# Tuning a minibinder against relaxosome protein TraM

The starting design is an 82-residue minibinder with two helices, the second of which lies along the helical surface of its target, the relaxosome protein TraM from Arsenophonus. All structures here are predicted, and binding outcomes are computed from them rather than measured.

Target sequence: MARLQIYTSNDVFNRIVNIVNQQKNEGANETEISLSSVGTMLLELGLRVYEAQQNNEDNSFNQEAFNKVVLESLIKTKKAVSLILGMQSFSPYLEGKENYEYHKMVNEIRDAAKEEIKKFFPDD

Starting binder: GKKERKKGLRKLLKLVEKAIAGLSQMKKNIAAEMKRVKKDPSMSEEEKAKQLKMHRMMLVLAQDAKNAQKDIQTATVLAILQ

The predicted pose of the binder on its target:
């Protein structure tokens, strides 16, 4: 672990404080949010974007490249989460708990996905 | 147009950010359960070992999912800037 100290303008500092406060209100259930954790997240994101721009000399939007990244990443996420769900279905501590029954969880996921898709494609 | 596409990308960015946060919380919950299992006097060492092996695998998978979401996040931000 390494320490990084930086000077920021008051505007940048206050905007980060606002993000911290906003996330605490949204994640009141057990997320430890701090200036350090939000700052690290922003630096890591900024670094990833900066490095991606250095590797992309064509500074124009490429729909095919974007679709490929999103699709590959969704497949990886789906696979990982499906394996986690399978592991949990053998847990004796969840036996008999209605909210963790497999078919109930699958239906809730389907309905949540349909609701989010409507926000993106309201005429479908 | 370009303005409508960026609006859609910003919505996607918000969803990805929520997914990353949810996966981070999942990892914390798994780690807390591992600590509880290590301290459970009613479990045999064999049962503890089986439970902890499963939890370690779940942590790896949750991190893999989080990394995949971070790839979407990076691509989405880059697309917004273009």
């Amino acid at each position: 672990m390494a320490r990084l100290q930086i000077y920021t303008s008051n505007d940048v500092f206050n905007r980060i404080v606002n993000i911290v406060n906003q996330q605490k209100n949204e994640g009141a259930n057990e997320t430890e949010i701090s200036l350090s954790s939000v700052g690290t997240m922003l630096l890591e994101l900024g670094l990833r974007v900066y490095e991606a721009q250095q590797n992309n000399e064509d500074n124009s939007f490429n729909q095919e490249a974007f679709n490929k990244v999103v699709l590959e990443s969704l497949i990886k996420t789906k696979k990982a989460v499906s394996l986690i769900l399978g592991m949990q279905s053998f847990s004796p501590y969840l036996e008999g708990k209605e909210n963790y029954e497999y078919h109930k969880m699958v239906n809730e996921i389907r309905d949540a996905a349909k609701e989010e898709i409507k926000k993106f494609f309201p005429d479908d | 147009g370009k303005k409508e596409r960026k609006k859609g990308l910003r919505k996607l960015l918000k969803l990805v950010e929520k997914a990353i946060a949810g996966l981070s919380q999942m990892k914390k919950n798994i780690a807390a359960e591992m600590k509880r299992v290590k301290k459970d006097p009613s479990m045999s060492e064999e049962e503890k070992a089986k439970q902890l092996k499963m939890h370690r695998m779940m942590l790896v998978l949750a991190q893999d999912a989080k990394n995949a979401q971070k790839d979407i996040q990076t691509a989405t931000v880059l697309a917004i800037l273009q």

On the binder's second helix, Met58 and Leu61 cover TraM's Ile84 and Met87, while Ile72, Val77 and Ala79 meet further hydrophobic residues. The first helix adds scattered contacts, including Leu9 and Leu12 against TraM's Phe66.

## Variant 1

What happens when the binder changes Met58 to Gln, Lys70 to Pro, Leu78 to Val and Ala79 to Gly?

Computed binding goes down sharply. Gln58 still touches TraM's Ile84 and Met87 and hydrogen-bonds to its Gln88, but Gly79 gives up most of alanine's contact with target Phe61 and Phe66. Proline and glycine both tend to destabilize helices, which may contribute.

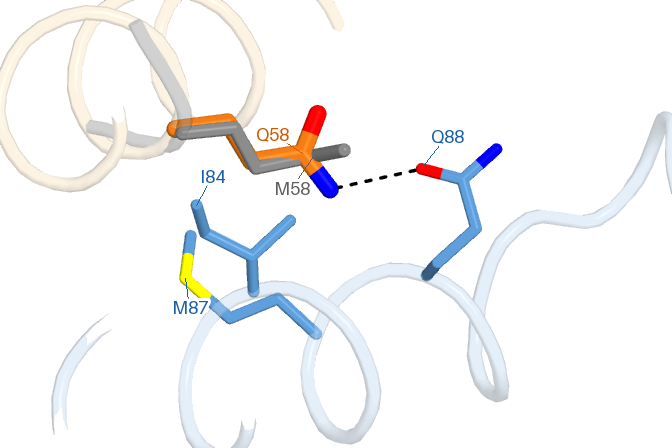
Met58 to Gln beside TraM's Ile84, Met87 and Gln88, with the old side chain overlaid in gray, the new one in orange and target residues in blue. Only one of the repeated predictions is pictured each time, with dashes for its possible hydrogen bonds; the discussion ignores those that don't recur across predictions.

## Variant 2

How does the starting design respond to Leu12 to Ala and Ala65 to Val?

The predicted loss is large. Ala12 no longer reaches TraM's Phe66, and binder Ile72 loses target Val70 and Leu74. Val65 retains the contact with target Thr77, though its branched side chain may fit less easily there.

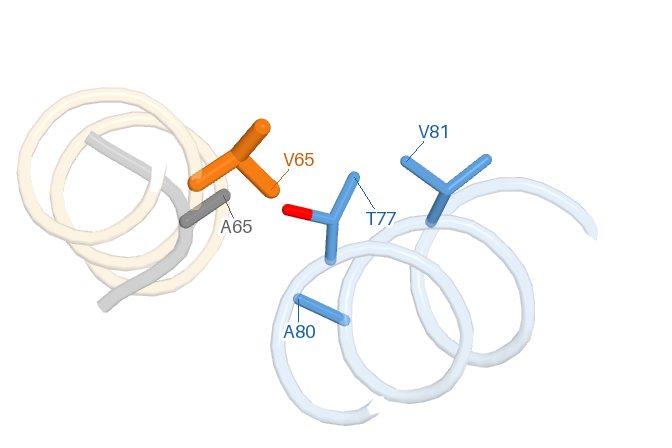
Ala65 to Val near TraM's Thr77, Ala80 and Val81.

## Variant 3

What follows from Glu17 to Phe and Arg36 to Met?

Computed binding goes up, making this the current lead. Glu17 had no stable partner, whereas Phe17 lies against TraM's Ile19, Gln23 and Met41. Met36 settles on target Tyr93, which arginine only grazed. Both substitutions plausibly help by burying nonpolar surface along the first helix.

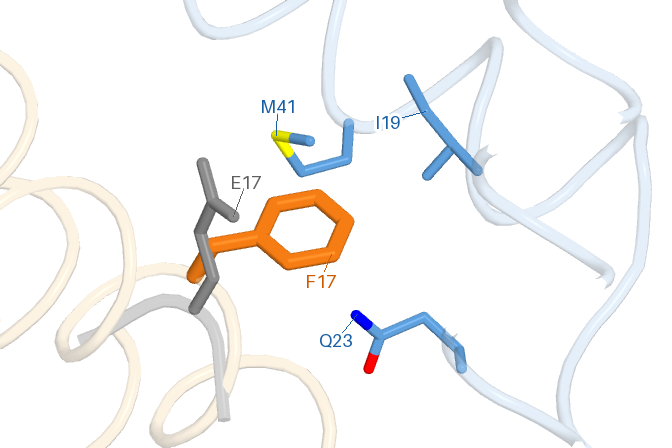
Glu17 to Phe with TraM's Ile19, Gln23 and Met41.

## Variant 4

How do Ala21 to Leu and Gln73 to Met affect the current lead?

Computed binding is about level, so neither is kept. Leu21 finds new contacts with TraM's Gln23, Ile33 and Met41. Met73 keeps target Leu45 and also reaches target Met41, but forfeits glutamine's hydrogen bond to TraM's Arg48. Extra packing may offset lost hydrogen bonding.

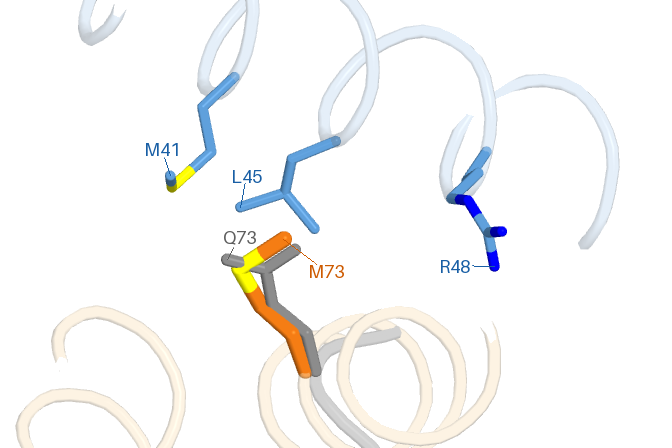
Gln73 to Met beside TraM's Met41, Leu45 and Arg48.

## Variant 5

What comes of Leu12 to Met, Met26 to Arg, Asp40 to Asn and Asp71 to Glu?

The prediction hardly moves, and the current lead stands. Met12 sits more firmly on TraM's Phe66, and Glu71 gains a hydrogen bond to target Ser73. In exchange, Arg26 loosens the contact with target Ile84, and Asn40 drops the hydrogen bond to target Tyr93.

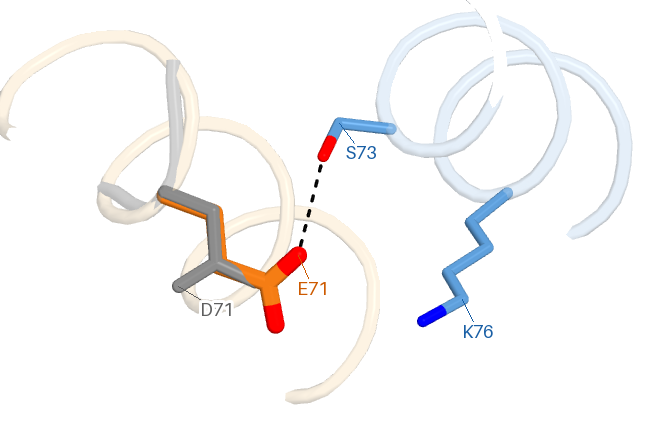
Asp71 to Glu near TraM's Ser73 and Lys76.

## Variant 6

Where do Lys18 to Arg, Gln25 to Gly, Met54 to Lys and Ala75 to Lys leave the design?

There is no clear predicted gain or loss, and none is retained. Arg18 swaps a salt bridge with TraM's Glu26 for a hydrogen bond to its backbone. Gly25 and Lys54 largely withdraw from target Glu32 and Met87, respectively. New packing by binder Leu12, Phe17 and Ile20 may compensate.

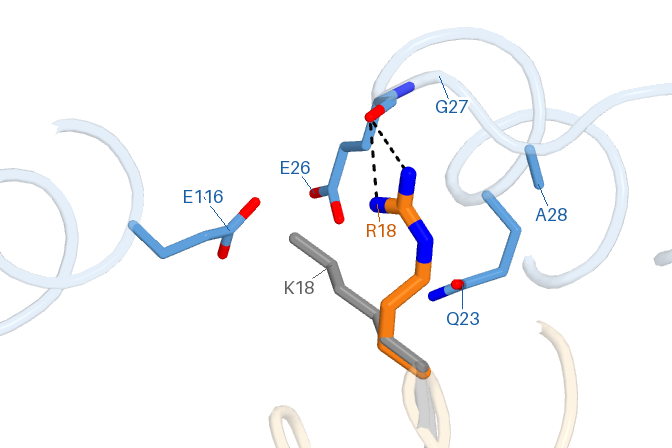
Lys18 to Arg with TraM's Gln23, Glu26 and Glu116.

## Variant 7

What is the effect of Thr74 to Arg, Thr76 to Val and Leu78 to Glu?

Computed binding goes down. Where Thr74 hydrogen-bonded to TraM's Arg48, Arg74 brings a second positive charge, and Glu78 abandons leucine's contacts with target Ala52 and Gln53. Repulsion and lost packing probably outweigh Val76's closer fit against target Phe66.

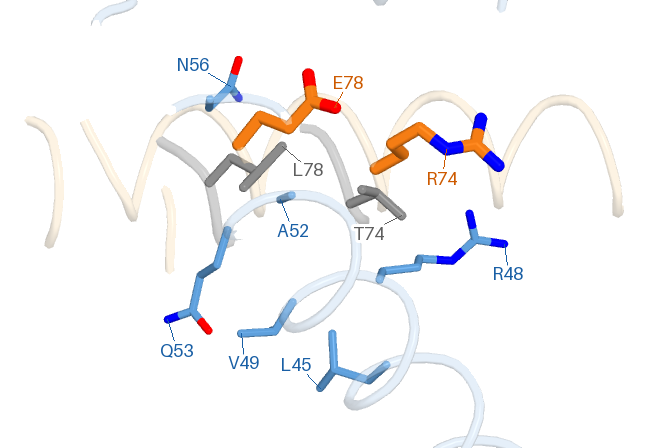
Thr74 to Arg and Leu78 to Glu along TraM's Arg48, Ala52 and Gln53.

## Variant 8

How does the design fare with Lys14 to Pro, Lys70 to Gln, Leu81 to Gln and Gln82 to Asn?

A predicted gain makes this the current lead. Gln70 gives up a salt bridge with TraM's Glu44 but removes a positive charge beside target Arg48. Gln81 now hydrogen-bonds to target Gln53, and Asn82 to the backbone of target Asn59. Any of these could help. Position 14 has no lasting target contact before or after.

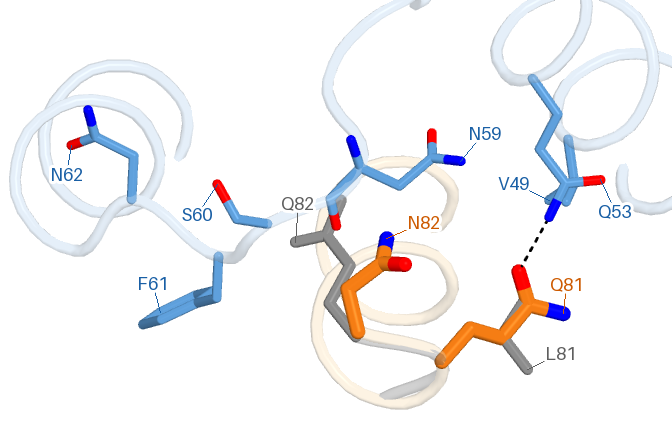
Gln82 to Asn and Leu81 to Gln near TraM's Gln53, Asn59 and Ser60.

## Variant 9

What do Lys11 to Leu, Phe17 to Glu, Gln70 to Lys and Gln73 to Arg do together?

They bring a large predicted loss. Glu17 loses the ring's whole patch of target Ile19, Gln23, Val38 and Met41, and binder Ile20 and Ala21 leave that methionine too. Lys70 regains its salt bridge, while Arg73 lacks glutamine's hydrogen bond to TraM's Arg48. This supports a role for Phe17 without isolating it.

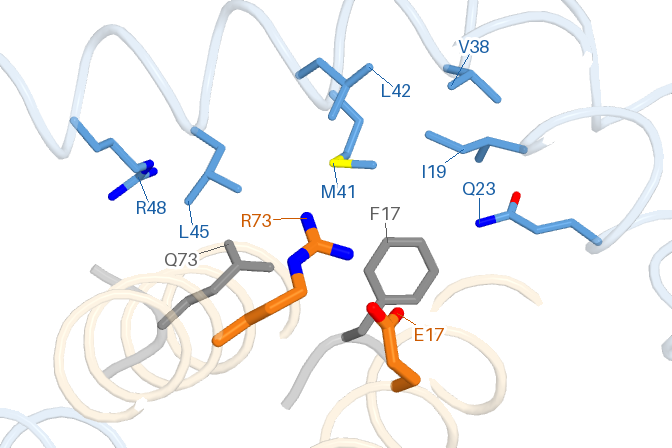
Phe17 to Glu and Gln73 to Arg with TraM's Ile19, Gln23, Met41 and Arg48.

## Variant 10

Which way does the prediction move with Leu23 to Phe, Met57 to Gln and Lys66 to Arg?

Computed binding goes up, and all three enter the current lead. Leu23 only brushed TraM's Val81, but Phe23 rests on both it and target Thr77. Arg66 forms a salt bridge with target Glu44 that lysine did not, and Gln57 stays against target Met87. Greater reach at positions 23 and 66 is a plausible explanation.

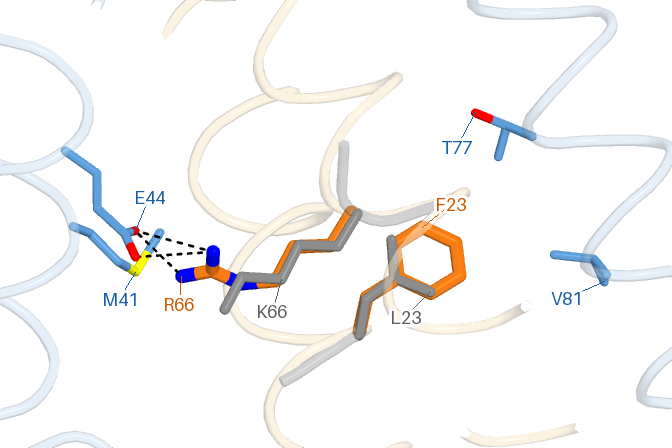
Leu23 to Phe and Lys66 to Arg beside TraM's Glu44, Thr77 and Val81.

## Variant 11

What results from Arg5 to Asn and Gln70 to Leu?

The pair gives a predicted loss. The shorter Asn5 scarcely reaches TraM's Phe61, on which arginine lay. Leu70 touches target Glu44 and Arg48 but cannot make glutamine's hydrogen bonds to them, so it probably suits these charged neighbors less well.

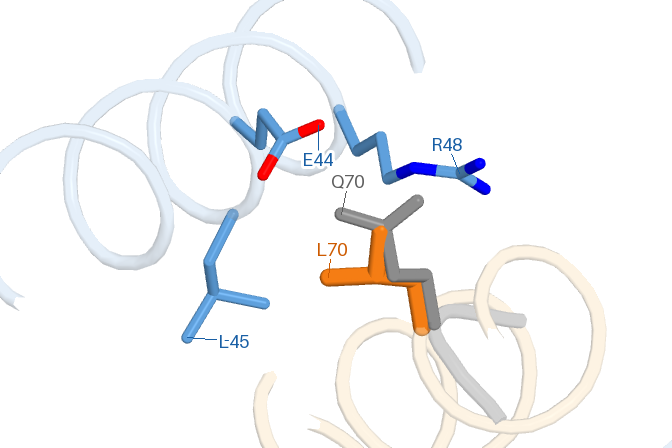
Gln70 to Leu among TraM's Glu44, Leu45 and Arg48.

## Variant 12

How do Leu15 to Lys, Leu61 to Ile, Gln69 to Arg and Asp71 to Ser compare with the current lead?

Computed binding falls. Lys15 loses most of leucine's packing against TraM's Glu116 and Phe120, and Ile61 misses target Met87. Arg69 loses the hydrogen bond to target Thr77, and Ser71 the salt bridge to target Arg48. Each substitution gives something up, so no single cause stands out.

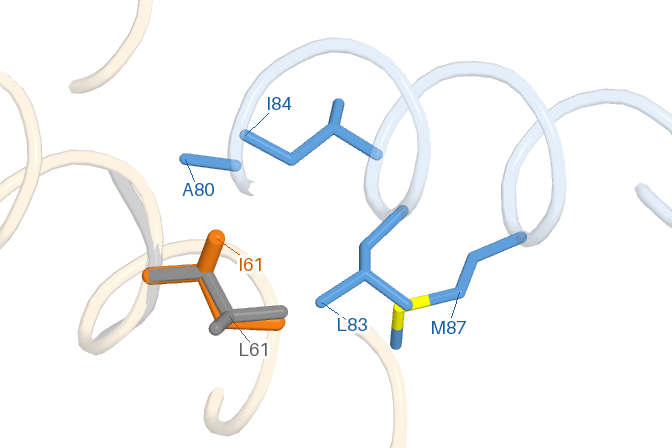
Leu61 to Ile with TraM's Ala80, Leu83, Ile84 and Met87.

## Variant 13

What if Val77 to Ala is paired with Ala79 to Met?

The result is a predicted loss. Ala77 only skims TraM's Leu45 and Val49, which valine covered, while Met79 meets the same target Phe61 and Phe66 as alanine. Position 77 may be left underfilled, or the bulkier position 79 may displace the helix end, where binder Leu78 and Asn82 also lose contacts.

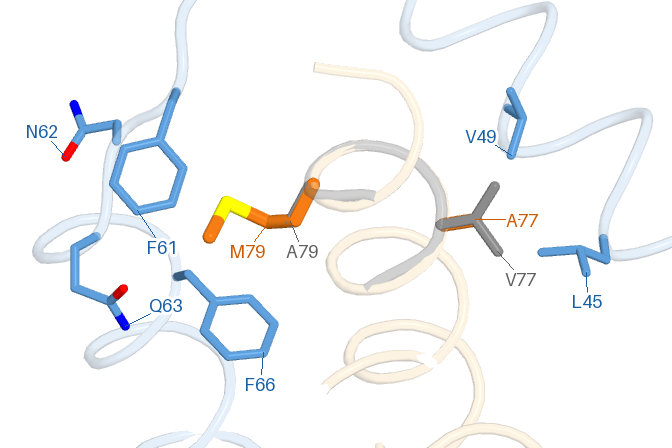
Ala79 to Met and Val77 to Ala near TraM's Leu45, Val49, Phe61 and Phe66.

## Variant 14

What happens with Met26 to Pro, Glu33 to Asp, Gln73 to Glu and Leu78 to Phe?

Computed binding drops steeply. Pro26 loses TraM's Ile84, Asp33 loses the hydrogen bond to target Ser91, and binder Phe23 leaves target Thr77 and Val81. Proline may be distorting the first helix. The loss comes despite Glu73's new salt bridge with target Arg48 and broader packing by Phe78.

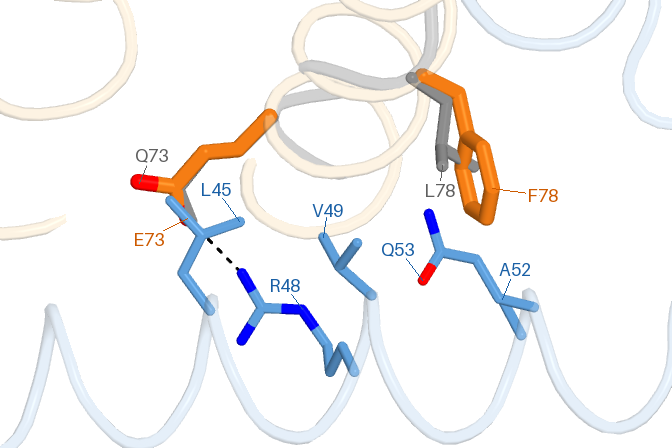
Leu78 to Phe and Gln73 to Glu along TraM's Arg48, Val49, Ala52 and Gln53.

## Variant 15

How does the current lead take Leu15 to Ser, Arg66 to His and Leu78 to Gln?

It suffers a large predicted loss. Ser15 hydrogen-bonds to TraM's Glu116 but no longer covers target Phe120. His66 loses the salt bridge with target Glu44, and Gln78 only grazes target Gln53, where leucine rested. The new hydrogen bond seems a poor replacement for these contacts.

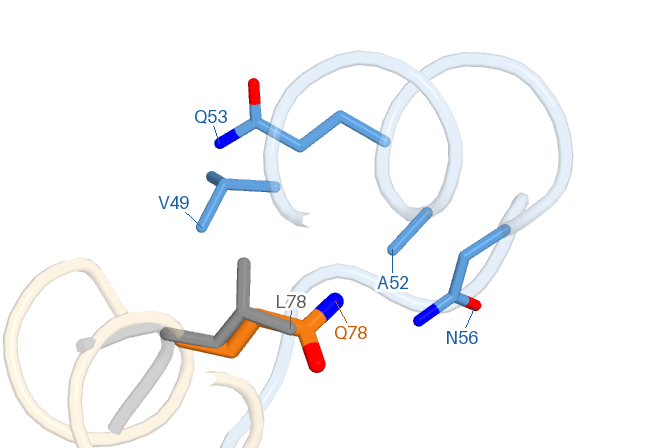
Leu78 to Gln beside TraM's Ala52, Gln53 and Asn56.

## Variant 16

What is the outcome of Leu61 to Ala, Thr74 to Val, Val77 to Ile and Ala79 to Ser?

Computed binding goes down. Ala61 keeps TraM's Ala80 and Ile84 but falls short of its Leu83 and Met87. Ile77 loses target Val49 and Ser79 loses target Phe66, while Val74 retains threonine's partners. Thinner hydrophobic packing is the likely cause.

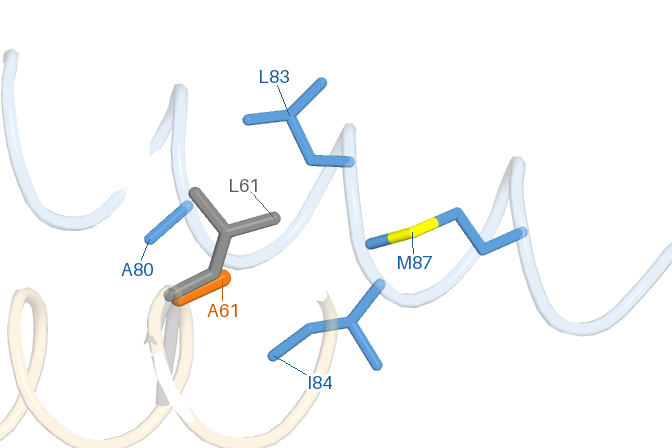
Leu61 to Ala facing TraM's Ala80, Leu83, Ile84 and Met87.

## Variant 17

Where do Leu9 to Trp, Met58 to Ser, Thr74 to Trp and Ala79 to Trp take the prediction?

They produce a large predicted loss. Ser58 hardly touches TraM's Ile84, Met87 and Gln88, all of which methionine covered. The tryptophans mostly keep their predecessors' partners, with Trp74 adding target Ala52, so their bulk may crowd the interface for little return.

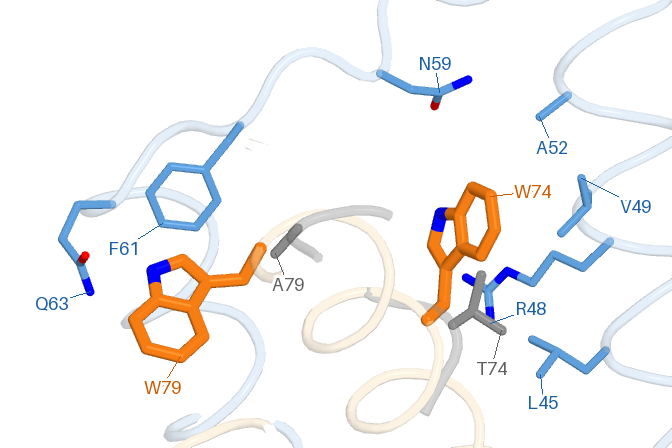
Thr74 to Trp and Ala79 to Trp near TraM's Arg48, Val49, Ala52 and Phe61.

## Variant 18

What follows from Arg5 to Phe, Gly22 to Met, Glu33 to Tyr and Met58 to Ile?

Computed binding declines. Phe5 adds TraM's Phe66, Ile58 keeps methionine's partners and Met22 finds none. Tyr33, however, loses glutamate's contacts with target Ser91 and Tyr93, and binder Met36, Met43 and Gln51 lose contacts in the same region. A looser hold on this target loop may explain the result.

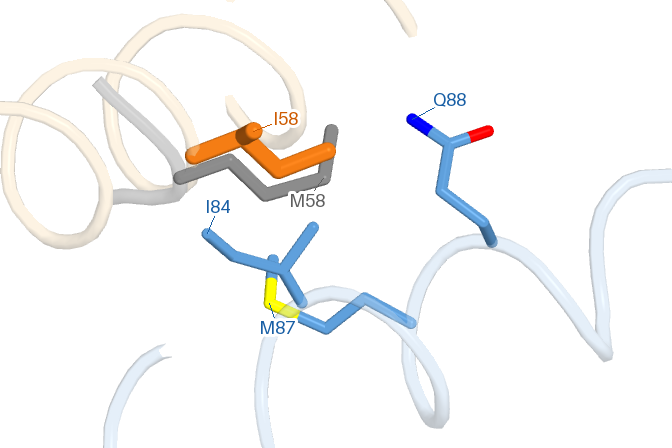
Met58 to Ile with TraM's Ile84, Met87 and Gln88.

## The resulting design

Variant 10 is the best overall, with a large predicted gain over the start. It combines Phe17 and Met36 from variant 3 and Pro14, Gln70, Gln81 and Asn82 from variant 8 with its own Phe23, Gln57 and Arg66.

Final sequence: GKKERKKGLRKLLPLVFKAIAGFSQMKKNIAAEMKMVKKDPSMSEEEKAKQLKMHRQMLVLAQDARNAQQDIQTATVLAIQN

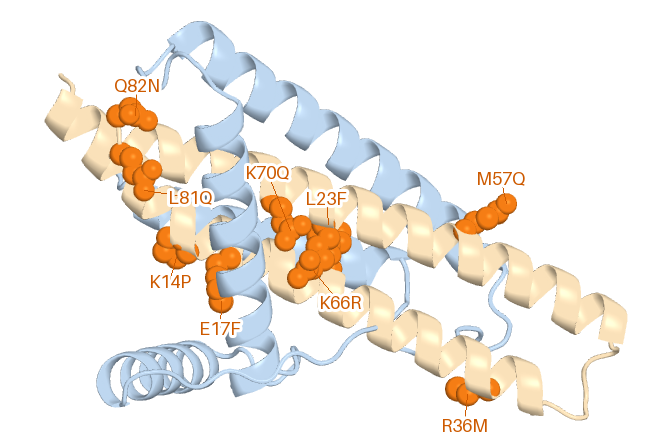
The final complex, with TraM in pale blue, the binder in pale orange and side chains that differ from the start as orange spheres.

## What TraM wants from a binder

Because substitutions come in groups, preferences at single positions are inferences. The predictions favor hydrophobic contact from both helices. On the first, that means aromatic rings at 17 and 23, facing TraM's Met41 and Val81 respectively, and nonpolar side chains at 15 and 36, against its Phe120 and Tyr93. On the second, they favor keeping Met58 and Leu61 over target Ile84 and Met87, along with Val77, Leu78 and a small Ala79.

Around TraM's Glu44 and Arg48, the predictions favor complementary polar residues: positive Arg66, neutral Gln70 and acidic Asp71. Hydrogen-bonding side chains at binder positions 33, 81 and 82 suit the edges of the site.

Designs with predicted losses suggest avoiding shortened hydrophobic anchors, added positive charge beside TraM's Arg48, and proline at helical contact positions such as the binder's 26 and 70, although it is tolerated at 14, which makes no lasting contact.